An antibody Fv against the B5 domain of phenylalanine–tRNA ligase

The starting design is an antibody Fv modelled against the B5 domain of the phenylalanine–tRNA ligase beta subunit from Methanocaldococcus jannaschii. All structures and binding outcomes here come from computation, and none has been measured. Residues are numbered sequentially along each chain.

Target: LKEDVLETTSEYINKVLGANLTPGTIINYLRRCRLDAQFVDNKIKVFIPAYRVDIFGEIDIAEEVAIAYGYNKFSG

Starting design: VH: QVQLVQSGAEVKKPGASVKVSCKAFGYTFTLDFMHWVRQAPGQGLEWVGWINPFNGGTNYAQKFQGRVTMTRDTSISTAYMELSRLRSDDTAVYYCARDDPDRGVLDIWGQGTMVTVSS VL: DIQMTQSPSSVSASVGDRVTIACRASESIETLVNWYQQRPGKAPQLLIYATSNLESGVPSRFSGSGSGTDFTLTINSLQPEDFATYYCQQDLIFPMTFGGGTKLEIK

Here is the predicted structure of the unmutated complex.
């Protein structure tokens, strides 16, 4: 399997999550999920390793970000 | 060499508007968000908002909502911030700064534009 | 919004001293804190990003640490050029917010 590249935007991610994360935070969260990401041409390019057969589109990227964001949002 | 060059100092009366420009050099202007940050004399840094130069989308701090308009002209790689209904407490140096999302920072700052609001 | 609280607001120190500046976030920002240096009459300059990473060209006498809500900037063996104002800034969510600043003055 080849590594795939998906594009998304901070605007799309934040719309899906109902959040206001900076692009830097989104990239940081993706890298924690072992998804390399770069901010290129006003977009976020996400590099999908071959073993991640569950990531097909922008919504799947948003789900990975949401998981990381959910851990950070724990409060009493 | 990457740099941001801002327009010169402005003196305004209360109730007027000011428009500050920020011209980008040495990189492709549309690729990165442009932020505006101000600093009143002897005070700290206050985020005003950002513009996405690719699509013109903006995000403003609540305090400035309704008084600030950020625009850009991609043909000359220039961002603008206009602040209306000026008050004396709008006296500040206004900086533009480039977003570097890979590091999550504001990495390149303009030299600042002093805006003085006095009667 | 995330409030950033810096302490102290000013410090008097001598060349060669070690200085530590604290920054506290009102909620966890993990490691997403940046530090800027501002010399009088100049624009801020990036010093440290993501808690502890030095910007290119920043001397090794600068270091940063912390996580969650509590962060520090440390300057070992102060030099004359280090007398400036220092700001922390969170990069988790908009609006970006800065600490109130710490002015480092020569004793």
């Amino acid at each position: 399997l080849k590594e795939d590249v998906l594009e998304t935007t901070s605007e799309y991610i934040n719309k899906v999550l109902g959040a206001n994360l900076t692009p830097g935070t989104i990239i940081n969260y993706l890298r924690r999920c072992r998804l390399d990401a770069q901010f290129v041409d006003n977009k976020i390019k996400v590099f999908i390793p071959a073993y991640r057969v569950d990531i097909f589109g922008e919504i799947d990227i948003a789900e990975e970000v949401a998981i990381a964001y959910g851990y950070n949002k724990f409060s009493g | 060499q990457v740099q941001l060059v801002q327009s010169g100092a402005e003196v305004k009366k209360p109730g007027a508007s000011v428009k500050v420009s920020c011209k980008a050099f040495g990189y492709t202007f549309t690729l990165d968000f442009m932020h505006w940050v101000r600093q009143a004399p002897g005070q700290g840094l206050e985020w005003v908002g950002w513009i996405n130069p690719f699509n013109g989308g903006t995000n403003y701090a609540q305090k400035f909502q309704g008084r600030v308009t950020m625009t850009r002209d991609t043909s000359i790689s220039t961002a603008y911030m206009e602040l209306s209904r000026l008050r004396s407490d709008d006296t500040a140096v206004y900086y533009c700064a480039r977003d570097d999302p890979d590091r999550g920072v504001l990495d390149i700052w303009g030299q600042g534009t002093m805006v003085t609001v006095s009667s | 919004d995330i409030q950033m609280t810096q302490s102290p607001s000013s410090v008097s120190a001598s060349v060669g001293d070690r200085v530590t500046i604290a920054c506290r976030a009102s909620e966890s920002i993990e490691t997403l804190v940046n530090w800027y240096q501002q010399r009088p009459g100049k624009a801020p300059q990036l010093l440290i990003y993501a808690t502890s990473n030095l910007e290119s060209g920043v001397p090794s006498r600068f270091s940063g640490s912390g996580s969650g809500t509590d962060f520090t900037l440390t300057i070992n063996s102060l030099q004359p050029e280090d007398f400036a104002t220092y700001y922390c800034q969170q990069d988790l969510i908009f609006p970006m917010t800065f600490g109130g600043g710490t002015k480092l003055e020569i004793k």

The light chain lays its third loop along target N20 to T25, held by backbone hydrogen bonds, with light-chain F94 resting against N20, T22 and P23. In its first loop, E30 forms a salt bridge with target R32. Heavy-chain F33 and P101 meet the ring of target F39, heavy-chain D102 pairs with target R31, and the first two heavy-chain loops reach the target loop carrying D41 and N42. This is the first working design, and it is replaced only when a variant improves on it.

Light-chain L32F/F94Y is predicted to diminish binding sharply. The leucine lies against target T25 and the phenylalanine covers the N20 to P23 stretch, and both replacements are bulkier. Crowding is plausible, but the variant has no reliable pose, and this design cannot separate the substitutions.

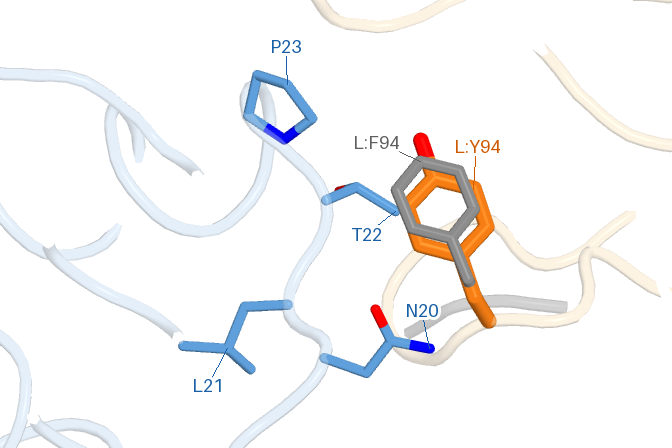
Light-chain F94Y is overlaid on the earlier pose beside target N20 to P23, with the old side chain gray, the new one orange and target residues blue. Here and below, any dashes link polar atoms that lie close in one sampled model; the discussion ignores those that don't recur across predictions.

Heavy-chain L31I/F54Y is predicted to leave binding about the same. The tyrosine rests on target N42 as the phenylalanine does, while the isoleucine gives up the leucine's packing on target D41 and its backbone hydrogen bond with N42. This edge of the interface seems tolerant, though opposing effects could cancel. Neither substitution is kept.

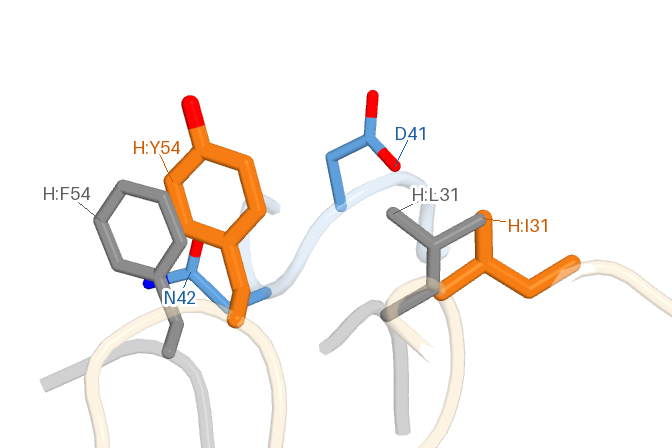
Heavy-chain L31I/F54Y is shown with target D41 and N42.

Heavy-chain D99I is predicted to diminish binding. The aspartate only grazes target P23, and the variant cannot be placed with confidence, so contacts do not explain the loss. The aspartate may help shape the third heavy-chain loop.

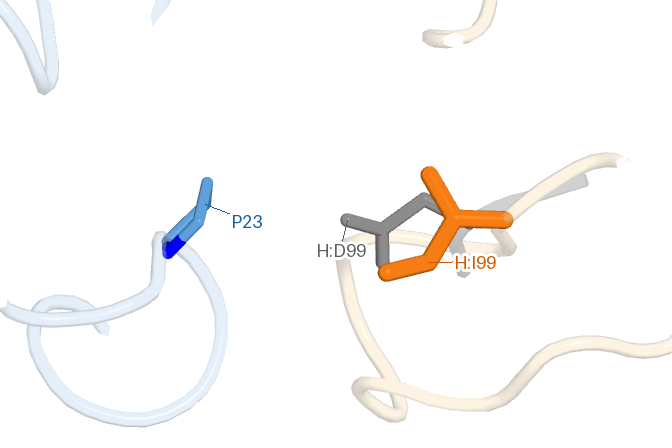
Heavy-chain D99I is shown near target P23.

With light-chain F94M, binding is predicted to diminish. Methionine keeps the backbone-to-backbone hydrogen bond and the packing with target N20, but loses the ring's contact with T22 and P23. A flexible chain probably covers this patch less well than a flat aromatic face, a common partner for proline.

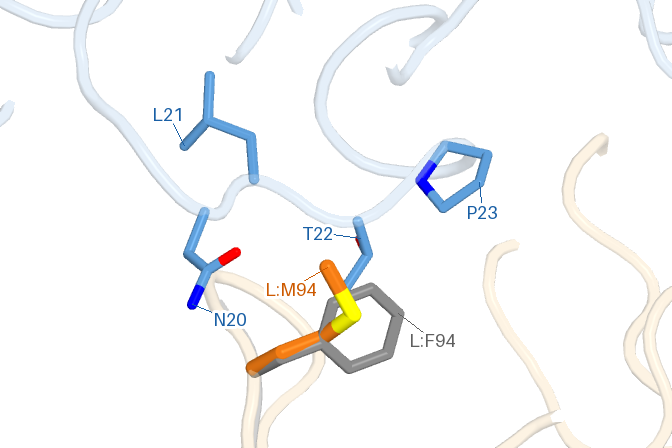
Light-chain F94M is shown with target N20, L21, T22 and P23.

The design carrying heavy-chain D32T has diminished predicted binding. The aspartate makes only glancing contact with target F39 and N42, and no dependable pose emerges for the threonine variant. The contacts offer no explanation, although a role in supporting the loop is possible.

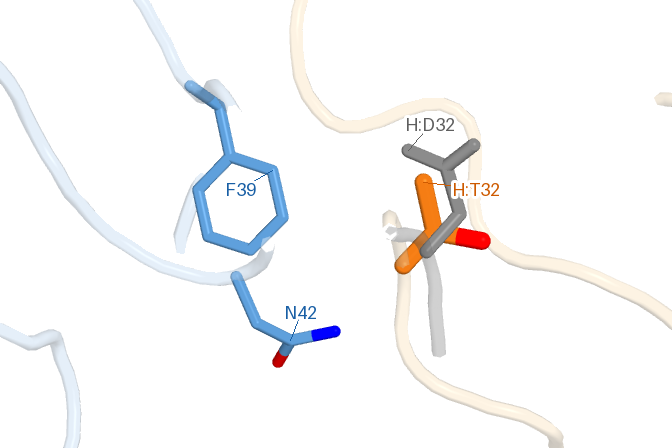
Heavy-chain D32T is shown near target F39 and N42.

Light-chain F94H is predicted to diminish binding greatly. The variant has no trustworthy pose to inspect. Histidine is a ring, but smaller and more polar than phenylalanine, which suggests that the patch at target T22 and P23 needs a nonpolar surface as well as a flat one.

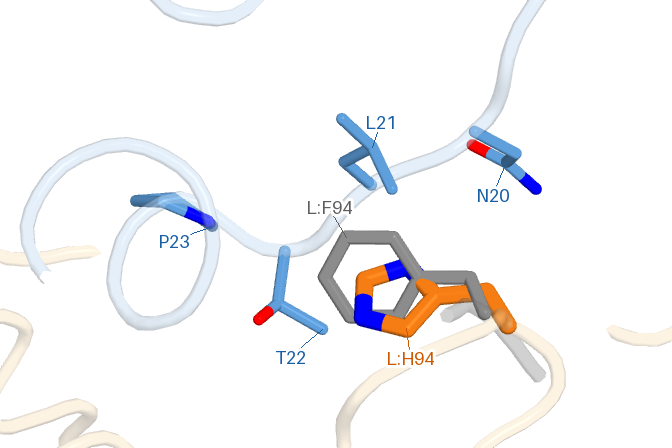
Light-chain F94H is overlaid on the earlier pose beside target N20 to P23.

Heavy-chain N52Y with light-chain E30D leaves predicted binding essentially unchanged. The tyrosine trades the asparagine's hydrogen bonds to target E11 and N42 for packing on F39 and N42 and a bond to the N42 backbone, while heavy-chain T30 and L31 lose their bonds to that residue. The aspartate keeps the salt bridge with target R32 and adds hydrogen bonds to Y29 and N72. Gains on one chain may offset losses on the other, and the pair is set aside.

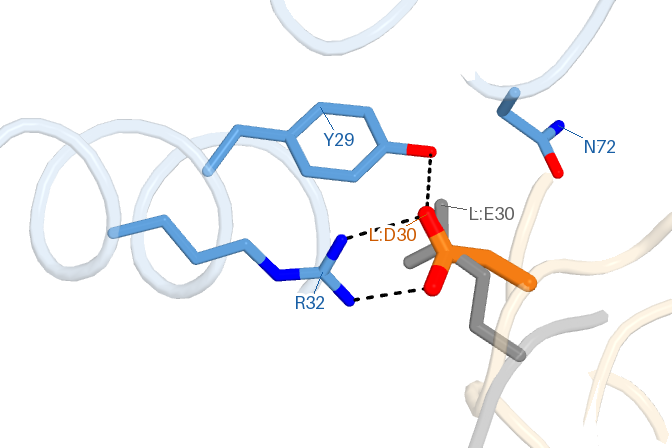
Light-chain E30D is shown with target Y29, R32 and N72.

On its own, light-chain E30D is predicted to boost binding. Aspartate, one methylene shorter than glutamate, still pairs with target R32, and its backbone now bonds to N72. Light-chain S28 also gains hydrogen bonds to target N72, and light-chain L32 reaches target N28, although heavy-chain L31 and D102 give up hydrogen bonds. The shorter acid appears to draw its loop closer while preserving the charge pair. The result also suggests that heavy-chain N52Y cancels this benefit in the previous design. E30D enters the working design.

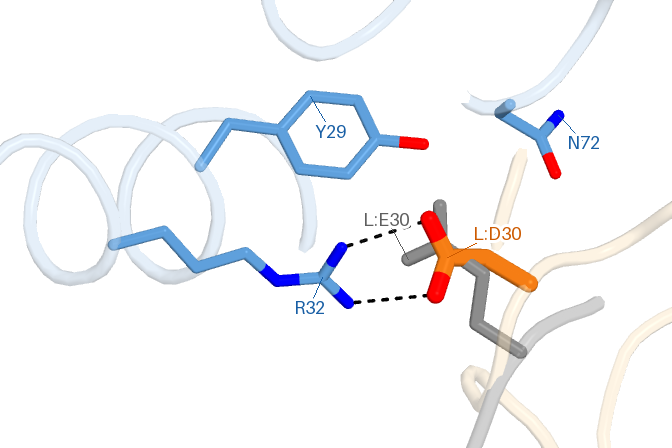
Light-chain E30D is shown beside target Y29, R32 and N72.

Heavy-chain N55D/P101M is predicted to diminish binding. The new aspartate gains a hydrogen bond to target N42, and methionine meets P23 and F39 as proline does, but neighbouring heavy-chain D102 loses its salt bridge with target R31. A long side chain at 101 may disturb the loop, though either substitution could be responsible.

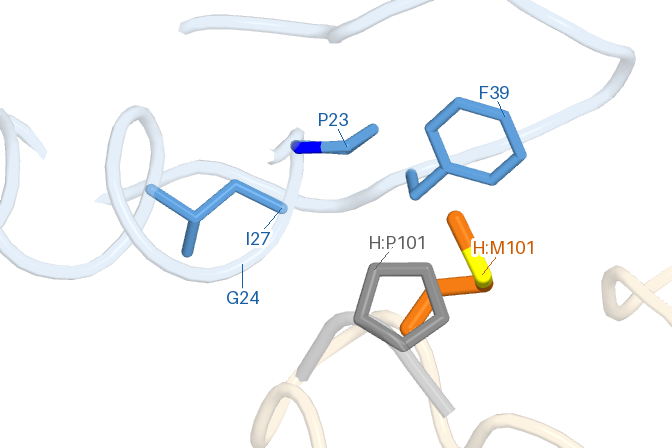
Heavy-chain P101M is shown with target P23, G24, I27 and F39.

For light-chain D30Q/F94Y, the prediction is greatly diminished binding. Glutamine reduces the salt bridge with target R32 to a neutral hydrogen bond, and light-chain S28 loses a bond to target N72. Tyrosine keeps the ring's contacts with target T22 and P23, so any cost of its hydroxyl is not evident from them. The lost charge probably contributes, but its share is unknown.

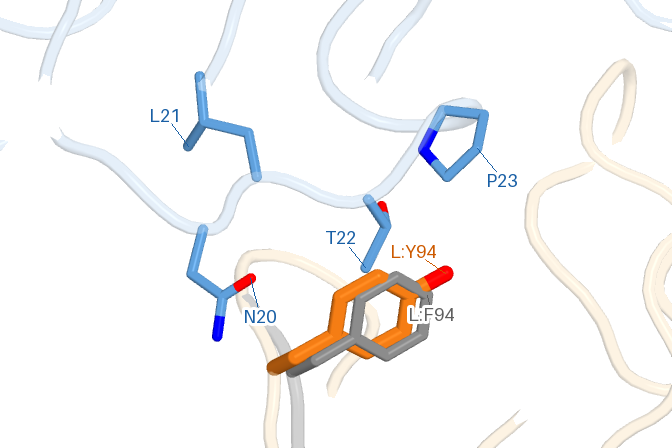
Light-chain F94Y is shown with target N20, L21, T22 and P23.

Light-chain D30I is predicted to diminish binding. Isoleucine lies against target Y29 and N72 but cannot pair with R32, and the hydrogen bonds from light-chain S28 to target N72 disappear. Nonpolar contact seems a poor exchange for this polar network.

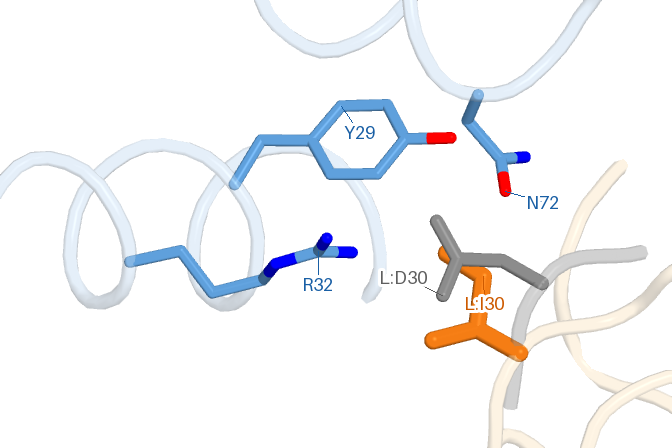
Light-chain D30I is shown with target Y29, R32 and N72.

With light-chain S28H/D30T, predicted binding diminishes steeply. Threonine still touches target N72, but lacks both the backbone bond to it and the salt bridge with R32. Histidine bonds to the N72 backbone in place of the serine's hydrogen bonds and its contact with target G76. The substitutions are not separated, yet removing the acid again accompanies a loss.

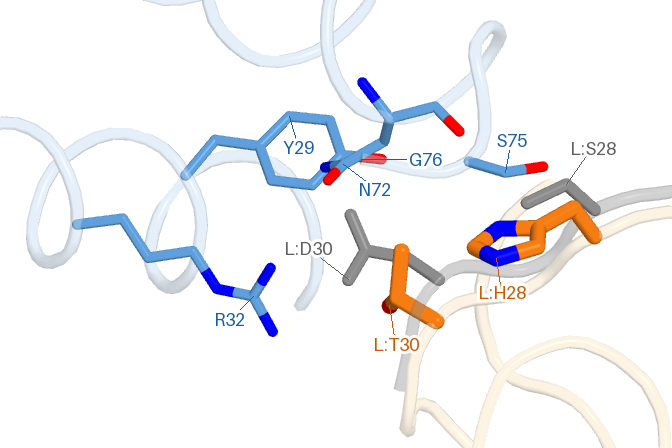
Light-chain S28H/D30T is shown with target Y29, R32, N72, S75 and G76.

Light-chain D91A is predicted to boost binding. Alanine keeps the backbone hydrogen bonds to target T22 and T25, and gives up the aspartate's side-chain bond and packing with T22. No new contact accounts for the gain. One inference is that stripping water from a carboxylate here costs more than its hydrogen bond repays. D91A joins E30D in the working design.

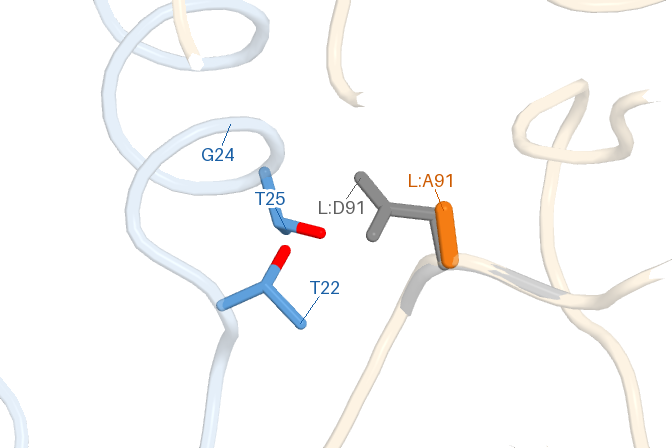
Light-chain D91A is shown with target T22, G24 and T25.

Light-chain L32F, now made alone, is predicted to diminish binding severely. In the working design the leucine fits against T25, N28 and Y29 on the target helix, whereas the variant finds no convincing pose. A rigid ring is probably too large for that space. This substitution could therefore account for the earlier L32F/F94Y result, leaving the effect of F94Y unresolved.

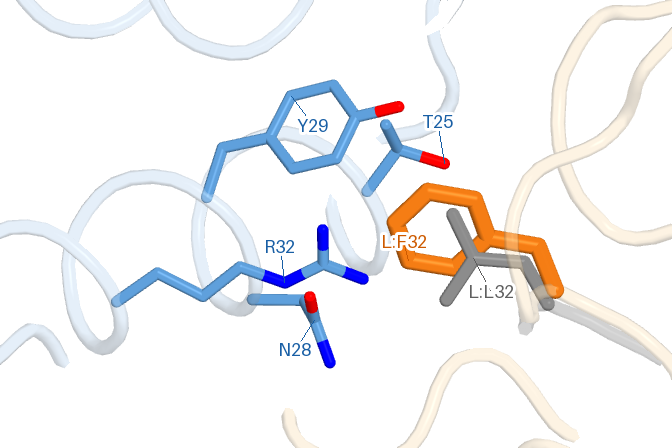
Light-chain L32F is overlaid on the earlier pose beside target T25, N28, Y29 and R32.

Heavy-chain P101Q is predicted to diminish binding by a wide margin. Proline sits against target P23 and F39, while glutamine merely brushes F39. Heavy-chain D102 gains contact with target P23 and G24 and loses its salt bridge with R31. A long polar side chain appears ill suited to this nonpolar patch.

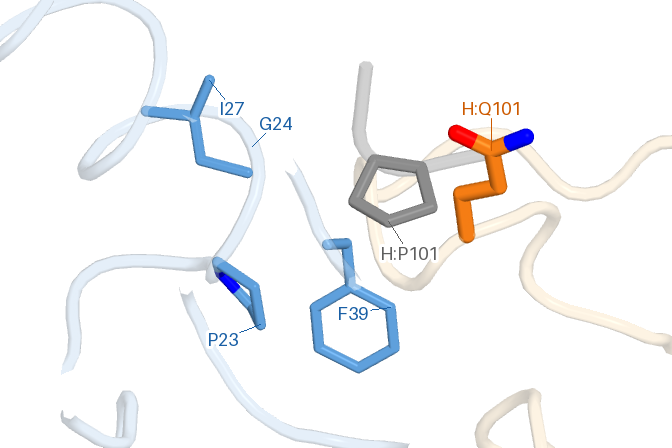
Heavy-chain P101Q is shown with target P23, G24, I27 and F39.

Heavy-chain P101V/D102M is predicted to boost binding. Valine preserves the packing on target P23 and F39 and adds a backbone hydrogen bond with G24. Methionine abandons the aspartate's bonds to target R31 and lies across I27, Q38 and F39. Broader nonpolar coverage may outweigh the salt bridge, although neither substitution can be credited alone. Both are carried forward.

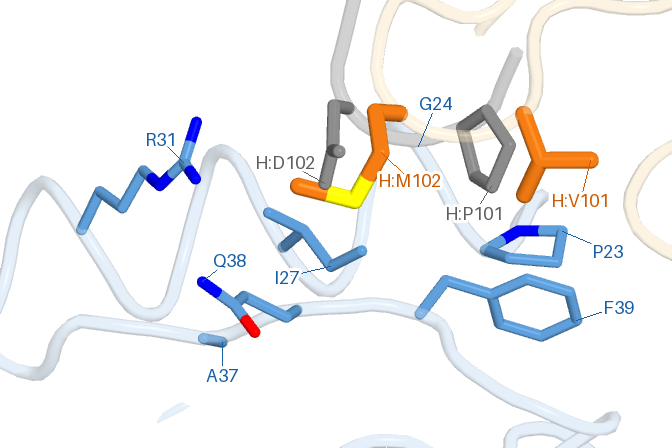
Heavy-chain P101V/D102M is shown with target P23, G24, I27, R31, A37, Q38 and F39.

The best design overall combines light-chain E30D/D91A with heavy-chain P101V/D102M. Together they are predicted to boost binding greatly over the start, with a confidently modelled interface.

Final design: VH: QVQLVQSGAEVKKPGASVKVSCKAFGYTFTLDFMHWVRQAPGQGLEWVGWINPFNGGTNYAQKFQGRVTMTRDTSISTAYMELSRLRSDDTAVYYCARDDVMRGVLDIWGQGTMVTVSS VL: DIQMTQSPSSVSASVGDRVTIACRASESIDTLVNWYQQRPGKAPQLLIYATSNLESGVPSRFSGSGSGTDFTLTINSLQPEDFATYYCQQALIFPMTFGGGTKLEIK

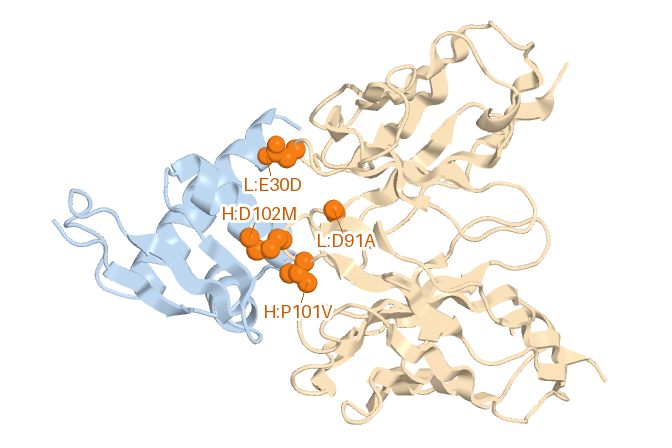
The whole final complex is shown with the target pale blue, the binder pale orange and the side chains that differ from the start as orange spheres.

Against this target, the predictions favor a third light-chain loop that bonds through its backbone to target N20, T22 and T25, with a small uncharged residue at light-chain 91 and phenylalanine at 94. In the first light-chain loop they favor a short acid at 30 for target R32, serine at 28 beside target N72, and leucine at 32 against the helix. On the heavy chain they favor nonpolar cover for target P23, I27 and F39, supplied by F33 and by a compact valine at 101 paired with methionine at 102.

On the light chain, the predictions disfavor a bulky ring at 32, a neutral residue at 30, and methionine or histidine at 94. On the heavy chain they disfavor long side chains at 101, especially a polar one, and they favor keeping D32 and D99, little as these touch the target.